The target was a CheW-like domain-containing protein from Eubacteriales.

Target sequence: MNSKSSRELLCITGSEKNYALDLKWIAEIYADVHISPFPCLPPHYIGMYNYKGQIIPVISLEEADARILIIIRCNDCLFAMAVSKEPFIIDQKDVEEIDSLHPDTMSGLWAEQALYQMEGTLVSLLDIQSSVEKMQSMNEKEF

Starting minibinder: NEFEELIKLLKEILGFDFEYFKRLIIKNVEEKLGSEEIKEEIKDALEALKIFKKEIEEAEKKQ

The predicted pose of the binder on its target:
């Protein structure tokens, strides 16, 4: 008997909508951490964190106080996403995808790939691969 | 100069090259040139990075 596979997502509460990302990108989650402040950082970068002997950048999802770190590994890139509220797990089968146009609605570093609705709340699925590519490479669109 | 040293150390410590990150720091500093506050911030950042780099190097010796 085959059962339909389901995909678990980490859901993060935001100010106007929620966000989600695939658990496969997540190495660990730490609460109540101290983020080392660092001057001259660009927007969305809020500091640095010593993760098991590696110094990684800490990047906010929203510009608010954030003390929970989601450690993300994508290819060989390791960094932390800072969030304000404890994330929770949802099952993709419990959400409904809204309409096919999914432009990147976040300015800055975080790319979005899909929009879902769950119990009257919007949930934006983050595109971690695209977000990392933006962080790792120069935008060569203008000469 | 101290800003160029800051960028070099950031790239060494982060473990991969964040070109977008580097360009934004350069832009932020250029917009604030002439401020004594930005000069002190760069010095503080360099000291912090030197400490991080030393910690990383010490951990590698103990492996």
């Amino acid at each position: 008997m085959n059962s339909k596979s389901s995909r678990e997502l980490l859901c993060i509460t935001g100010s106007e909508k929620n966000y989600a990302l695939d658990l496969k990108w997540i190495a660990e989650i730490y609460a109540d951490v101290h983020i080392s402040p660092f001057p001259c950082l660009p927007p969305h970068y809020i500091g640095m964190y010593n993760y098991k002997g590696q110094i990684i950048p800490v990047i906010s999802l929203e510009e608010a106080d954030a003390r929970i770190l989601i450690i993300i590994r994508c290819n060989d890139c390791l960094f932390a996403m800072a969030v304000s509220k404890e994330p929770f797990i949802i099952d993709q089968k419990d959400v409904e995808e809204i309409d096919s146009l999914h432009p990147d609605t976040m300015s800055g570093l975080w790319a979005e790939q899909a929009l879902y609705q769950m119990e009257g709340t919007l949930v934006s699925l983050l595109d971690i691969q695209s977000s990392v590519e933006k962080m790792q490479s120069m935008n060569e669109k203008e000469f | 100069n101290e800003f160029e040293e800051l960028i070099k150390l950031l790239k060494e410590i982060l473990g991969f090259d964040f070109e977008y990150f580097k360009r934004l720091i350069i832009k932020n500093v250029e917009e604030k040139l002439g401020s004594e506050e930005i000069k002190e911030e760069i010095k503080d950042a360099l000291e912090a990075l030197k400490i991080f780099k030393k910690e990383i190097e010490e951990a590698e010796k103990k492996q």

Every structure here, and every shift in binding, was computed rather than measured.

We begin with lysine in place of Arg23, in the binder's second helix. The starting binder could not be placed reliably on the target, so the arginine's partners were unknown. The predicted effect was neutral, and the start remained our baseline, the best design so far. The lysine only grazed the target's Asn139, perhaps too lightly to matter.

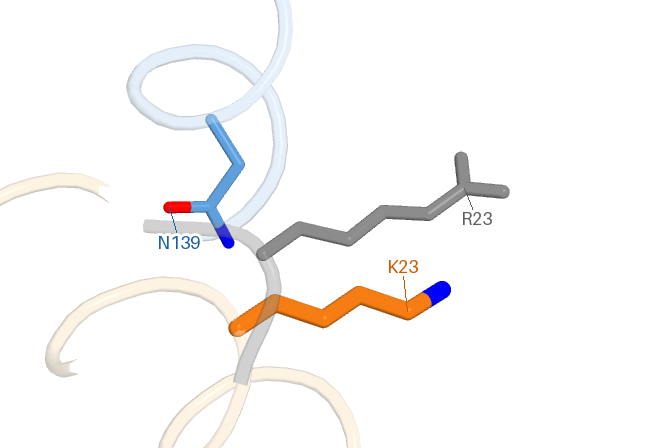
Lysine (orange) in place of Arg23 (gray) near the target's Asn139 (blue), with the old binder overlaid on the new pose. In every panel, a dashed line is a polar contact in that particular model; some don't hold up in repeat predictions, and the text doesn't count them.

Next came aspartate in place of Glu41, in the third helix, again with no known partners. The calculation was indifferent, and glutamate stayed. Shortening the acidic side chain left the pose uncertain.

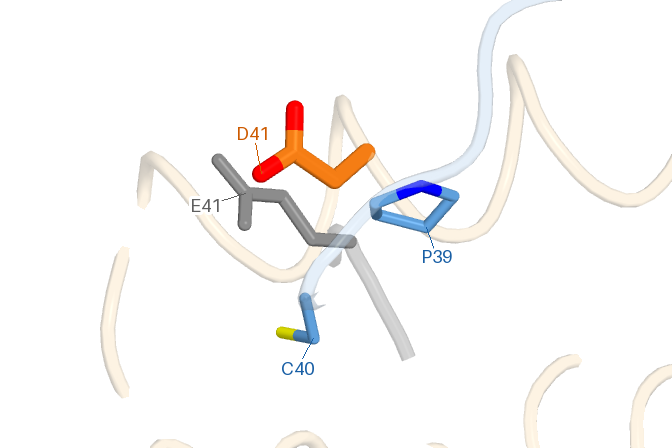
Aspartate in place of Glu41, with the target's Pro39 and Cys40.

Further along that helix came serine in place of Glu55, whose contacts were equally unknown. This design underperformed in silico and was dropped. Neither pose was reliable enough to say why.

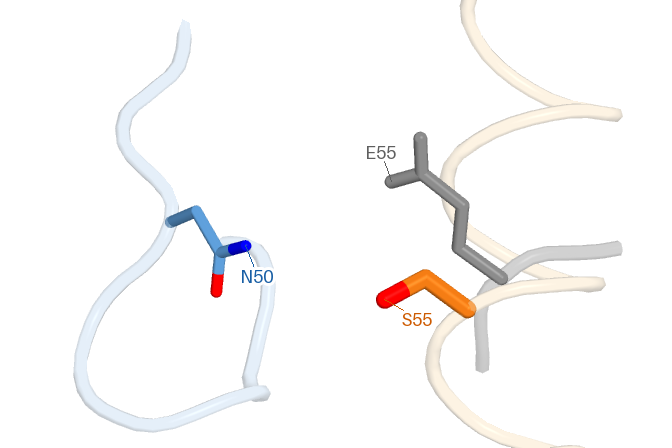
Serine in place of Glu55, with the target's Asn50.

What about leucine in place of Phe16, a loop residue with no established contacts? It performed much like the baseline in silico and was not kept. The leucine found no lasting partner, suggesting that this position lay outside the interface.

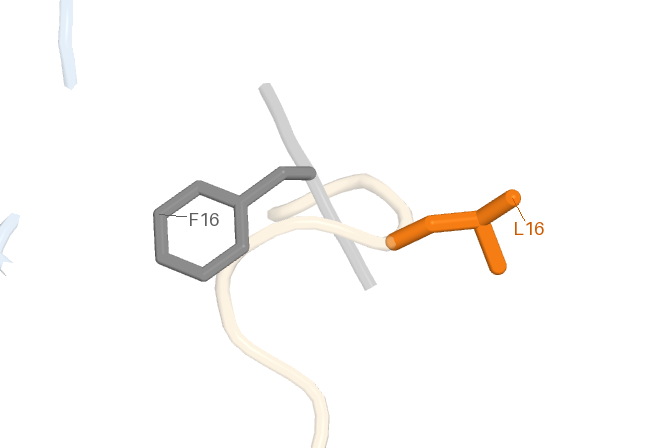
Leucine in place of Phe16, with the old binder overlaid on the new pose and no target residue nearby.

The same loop then took histidine in place of Phe18, whose partners were also unresolved. The calculation favored this design, and it became the baseline. The histidine rested against the target's Pro57 and hydrogen-bonded to the backbone of its Leu78. A ring that could both pack and make a directional bond probably helped settle the pose.

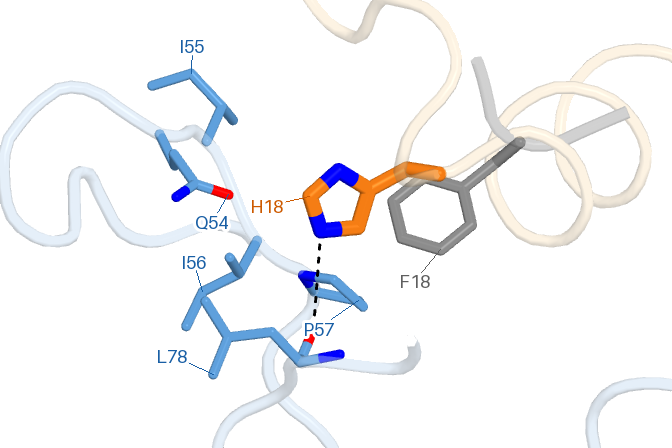
Histidine in place of Phe18 near the target's Pro57 and Leu78, with the old binder overlaid on the new pose.

Then came asparagine in place of Ala48, which lay in the third helix against the target's Phe38. The predicted effect was negative, so alanine stayed. Asparagine gave up that contact and bonded to the backbone of the target's Pro37, apparently a poor exchange for a snug nonpolar fit.

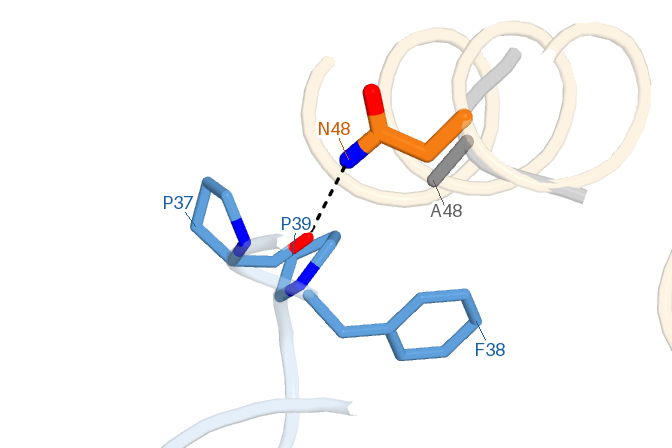
Asparagine in place of Ala48, with the target's Pro37, Phe38 and Pro39.

Consider phenylalanine in place of Glu41, which in this baseline leaned on the target's Pro39. The change was strongly disfavored by the calculation and was discarded. The binder no longer had a dependable pose; the ring may have been too bulky, but no contacts were available to check that.

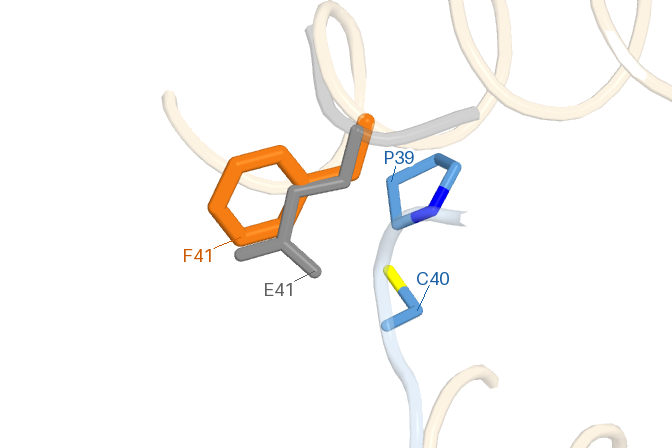
Phenylalanine in place of Glu41, with the target's Pro39 and Cys40.

Back in the loop, a design put glutamine in place of Asp17, which just brushed the target's Gln54. It outperformed the baseline in silico and replaced it. Glutamine reached the target's Cys77, although the binder's Asp44 left the target's Pro39. A longer, uncharged side chain plausibly suited the fairly nonpolar cysteine.

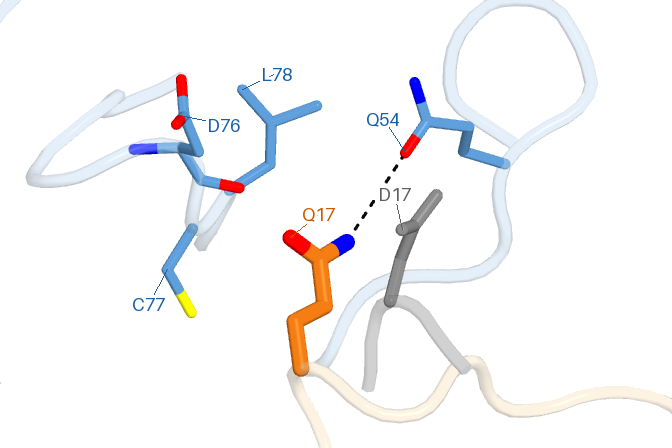
Glutamine in place of Asp17, with the target's Gln54, Asp76, Cys77 and Leu78.

Two changes then arrived together: tryptophan in place of His18, and isoleucine in place of Phe52. The histidine had engaged the target's Pro57 and Leu78, while the phenylalanine, in the third helix, covered its Met48, Asn50 and Ile55. The pair underperformed badly in silico, and neither was kept. Tryptophan spread across the target's Pro57, Cys77, Leu78 and Phe79 but lacked the backbone hydrogen bond. Isoleucine touched only the target's Ile55, and the binder's Glu55 lost its bond to the target's Asn50. Lost bonds may have outweighed added packing, though this design could not separate the two changes.

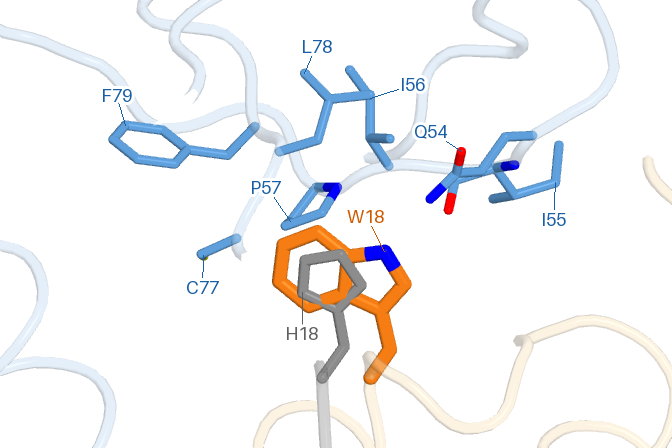
Tryptophan in place of His18, with target residues including Pro57, Cys77, Leu78 and Phe79.

In the second helix came glutamine in place of Glu19, which had no regular contact with the target. The prediction hardly moved, and the baseline stood. Glutamine found no partner either, which may explain that, although the binder's His18 gained the target's Ile56 and the binder's Arg23 lost the target's Asn139.

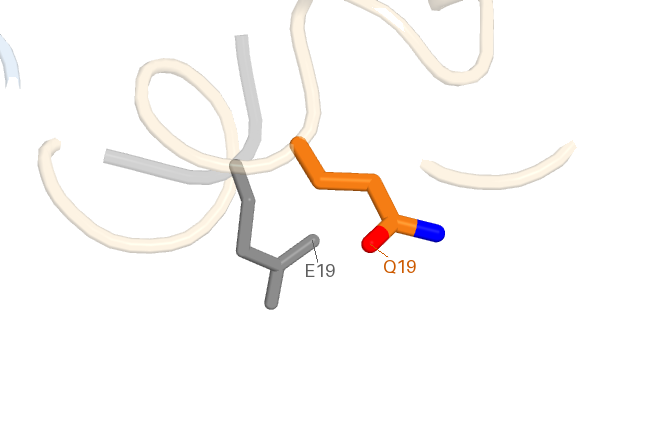
Glutamine in place of Glu19, with no target residue close enough to show.

Isoleucine in place of Phe52 then appeared alone, removing the ring from the target's Met48, Asn50 and Ile55. The calculation showed no real preference, so phenylalanine stayed. Isoleucine met the target's Ser36, Met48 and Ile55, apparently an adequate hydrophobic substitute. That pointed to tryptophan, alone or in combination, as the earlier problem. Yet the binder's His18 lost its bond to the target's Leu78 here too, so that loss alone could not explain the earlier drop.

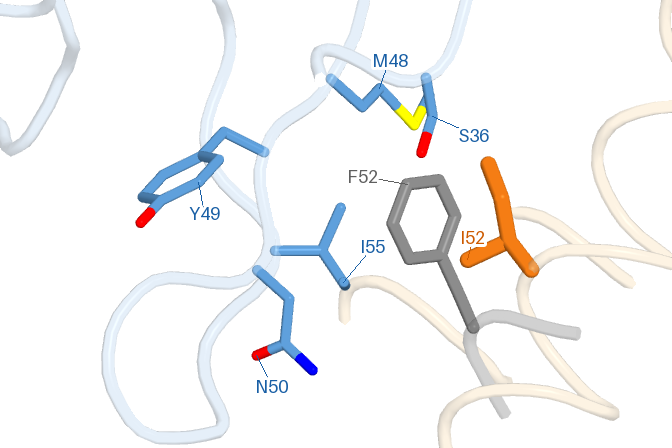
Isoleucine in place of Phe52, with target residues including Ser36, Met48 and Ile55.

Another design had valine in place of Glu41, the neighbor of the target's Pro39. It was expected neither to help nor to hurt, and was set aside. Valine kept that contact while others shifted around the interface, suggesting that the charge here was dispensable.

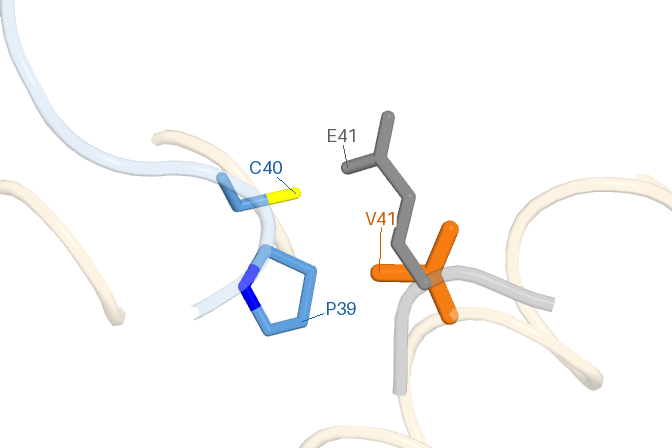
Valine in place of Glu41, with the target's Pro39 and Cys40.

The first helix received valine in place of Ile13, which sat against the target's Ile55. The predicted effect was positive, and the change was carried forward. Valine kept the same partner. Elsewhere, the binder's His18 and Phe21 gained the target's Phe79 and Pro42, respectively, while the binder's Tyr20, Arg23 and Leu24 lost contacts. The smaller side chain may have let the binder settle differently.

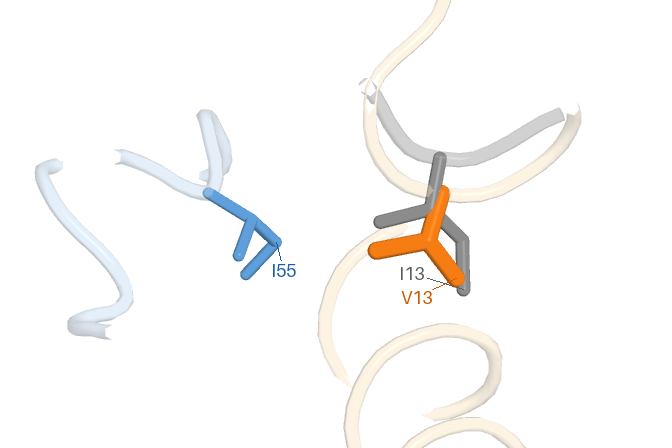
Valine in place of Ile13, with the target's Ile55.

Now take asparagine in place of Glu55, which hydrogen-bonded to the target's Asn50. This change was expected to hurt a great deal, and glutamate stayed. Asparagine made no lasting contact, and the binder's His18 lost the target's Pro57, Leu78 and Phe79. Like serine earlier, asparagine probably lacked the reach or charge this position needed.

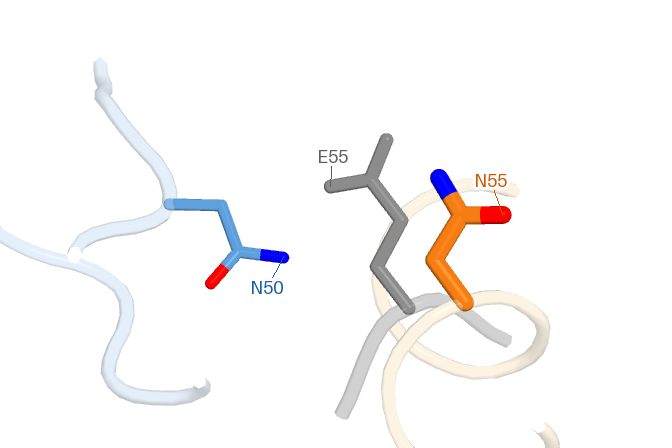
Asparagine in place of Glu55, with the target's Asn50.

The second helix then took phenylalanine in place of Val29, which touched the target's Cys40. Favored by the calculation, this design became the baseline. The ring covered both Pro39 and Cys40 on the target, likely burying more of that nonpolar loop. The binder's Gln17 also bonded to the backbone of the target's Asp76, and the binder's Tyr20 regained the target's Gln136.

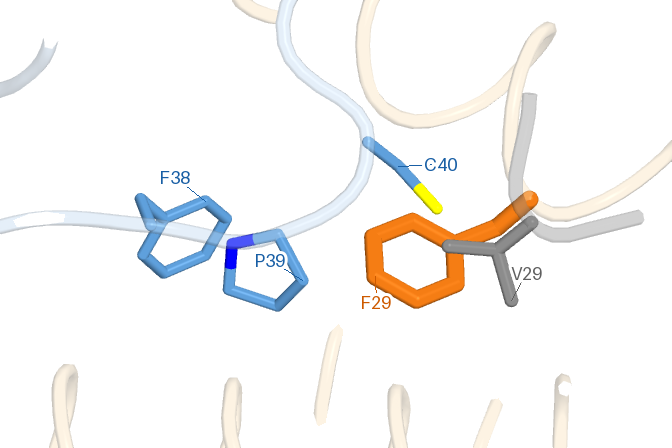
Phenylalanine in place of Val29, with the target's Phe38, Pro39 and Cys40.

A paired design followed, with tryptophan in place of Tyr20 and histidine in place of Ala59. The tyrosine, in the second helix, lay against the target's Met135, Gln136 and Met138; the alanine, in the third, skimmed its Gly53. Together they outperformed the baseline in silico, and both were kept. Tryptophan bridged the target's Pro57, Cys77, Met135 and Gln136, while histidine met its Lys52 and Gly53 and bonded to the lysine's backbone. The binder's Gln17 traded its contacts for a bond to the backbone of the target's Leu78, and the binder's Arg23 bonded to that of the target's Gln136. Either larger side chain, or both, could have supplied the gain.

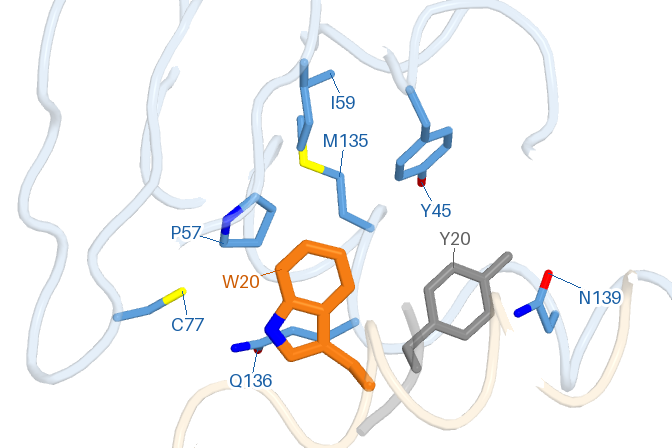
Tryptophan in place of Tyr20, with target residues including Pro57, Cys77, Met135 and Gln136.

Then there was lysine in place of Glu31, a second-helix residue without a consistent target partner. The predicted effect was negligible, and the baseline held. Lysine was equally unengaged, presumably why reversing the charge mattered so little.

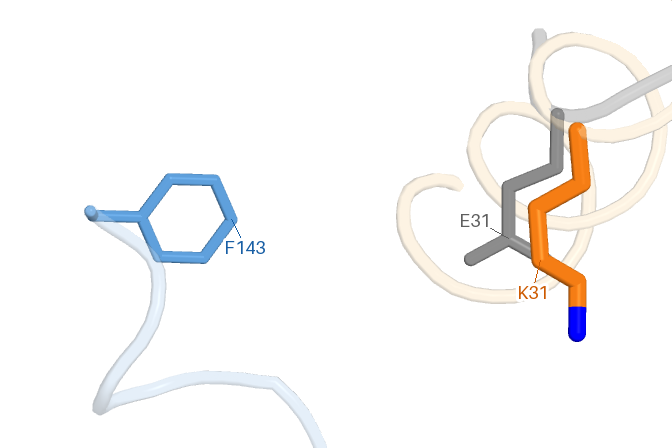
Lysine in place of Glu31, with the target's Phe143.

And leucine in place of Phe52, which by then rested on the target's Met48 and Ile55? The design came out about level in silico and was not adopted. Leucine kept both partners and added the target's Ser36, again suggesting that hydrophobic bulk mattered more than aromaticity.

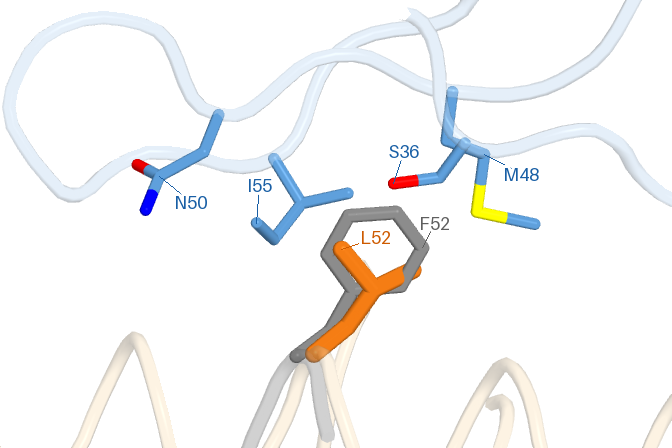
Leucine in place of Phe52, with the target's Ser36, Met48, Asn50 and Ile55.

The best design therefore carried Val13, Gln17, His18, Trp20, Phe29 and His59. It far outperformed the start in silico, with a confidently predicted interface.

Its sequence: NEFEELIKLLKEVLGFQHEWFKRLIIKNFEEKLGSEEIKEEIKDALEALKIFKKEIEEHEKKQ

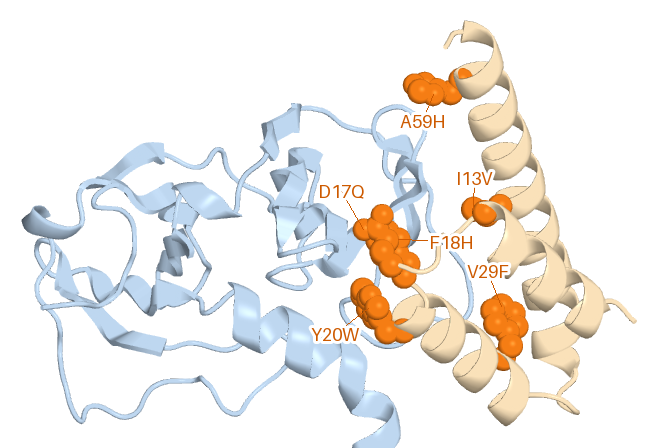
The final complex, with the target pale blue, the binder pale orange and the changed side chains as orange spheres.

So what did this target want? The predictions favored nonpolar cover, sized to each site. Against the target's loop from Phe38 to Cys40, that meant a large ring at binder position 29 and a small alanine at 48. Over the target's Met48 and Ile55, it meant hydrophobic side chains at 13, 14, 21, 49, 52 and 56, with valine preferred to isoleucine at 13, and phenylalanine, isoleucine or leucine acceptable at 52.

They also favored polar groups able to reach their partners: the binder's Gln17 and His18 at the backbone of the target's Leu78, and the binder's Glu55 at the target's Asn50. Tryptophan at 20 and histidine at 59 were supported only as a pair. The calculation argued against shorter neutral side chains at 55, asparagine at 48, phenylalanine at 41 and probably tryptophan at 18, while changes at 16, 19, 23 and 31 offered no predicted gain.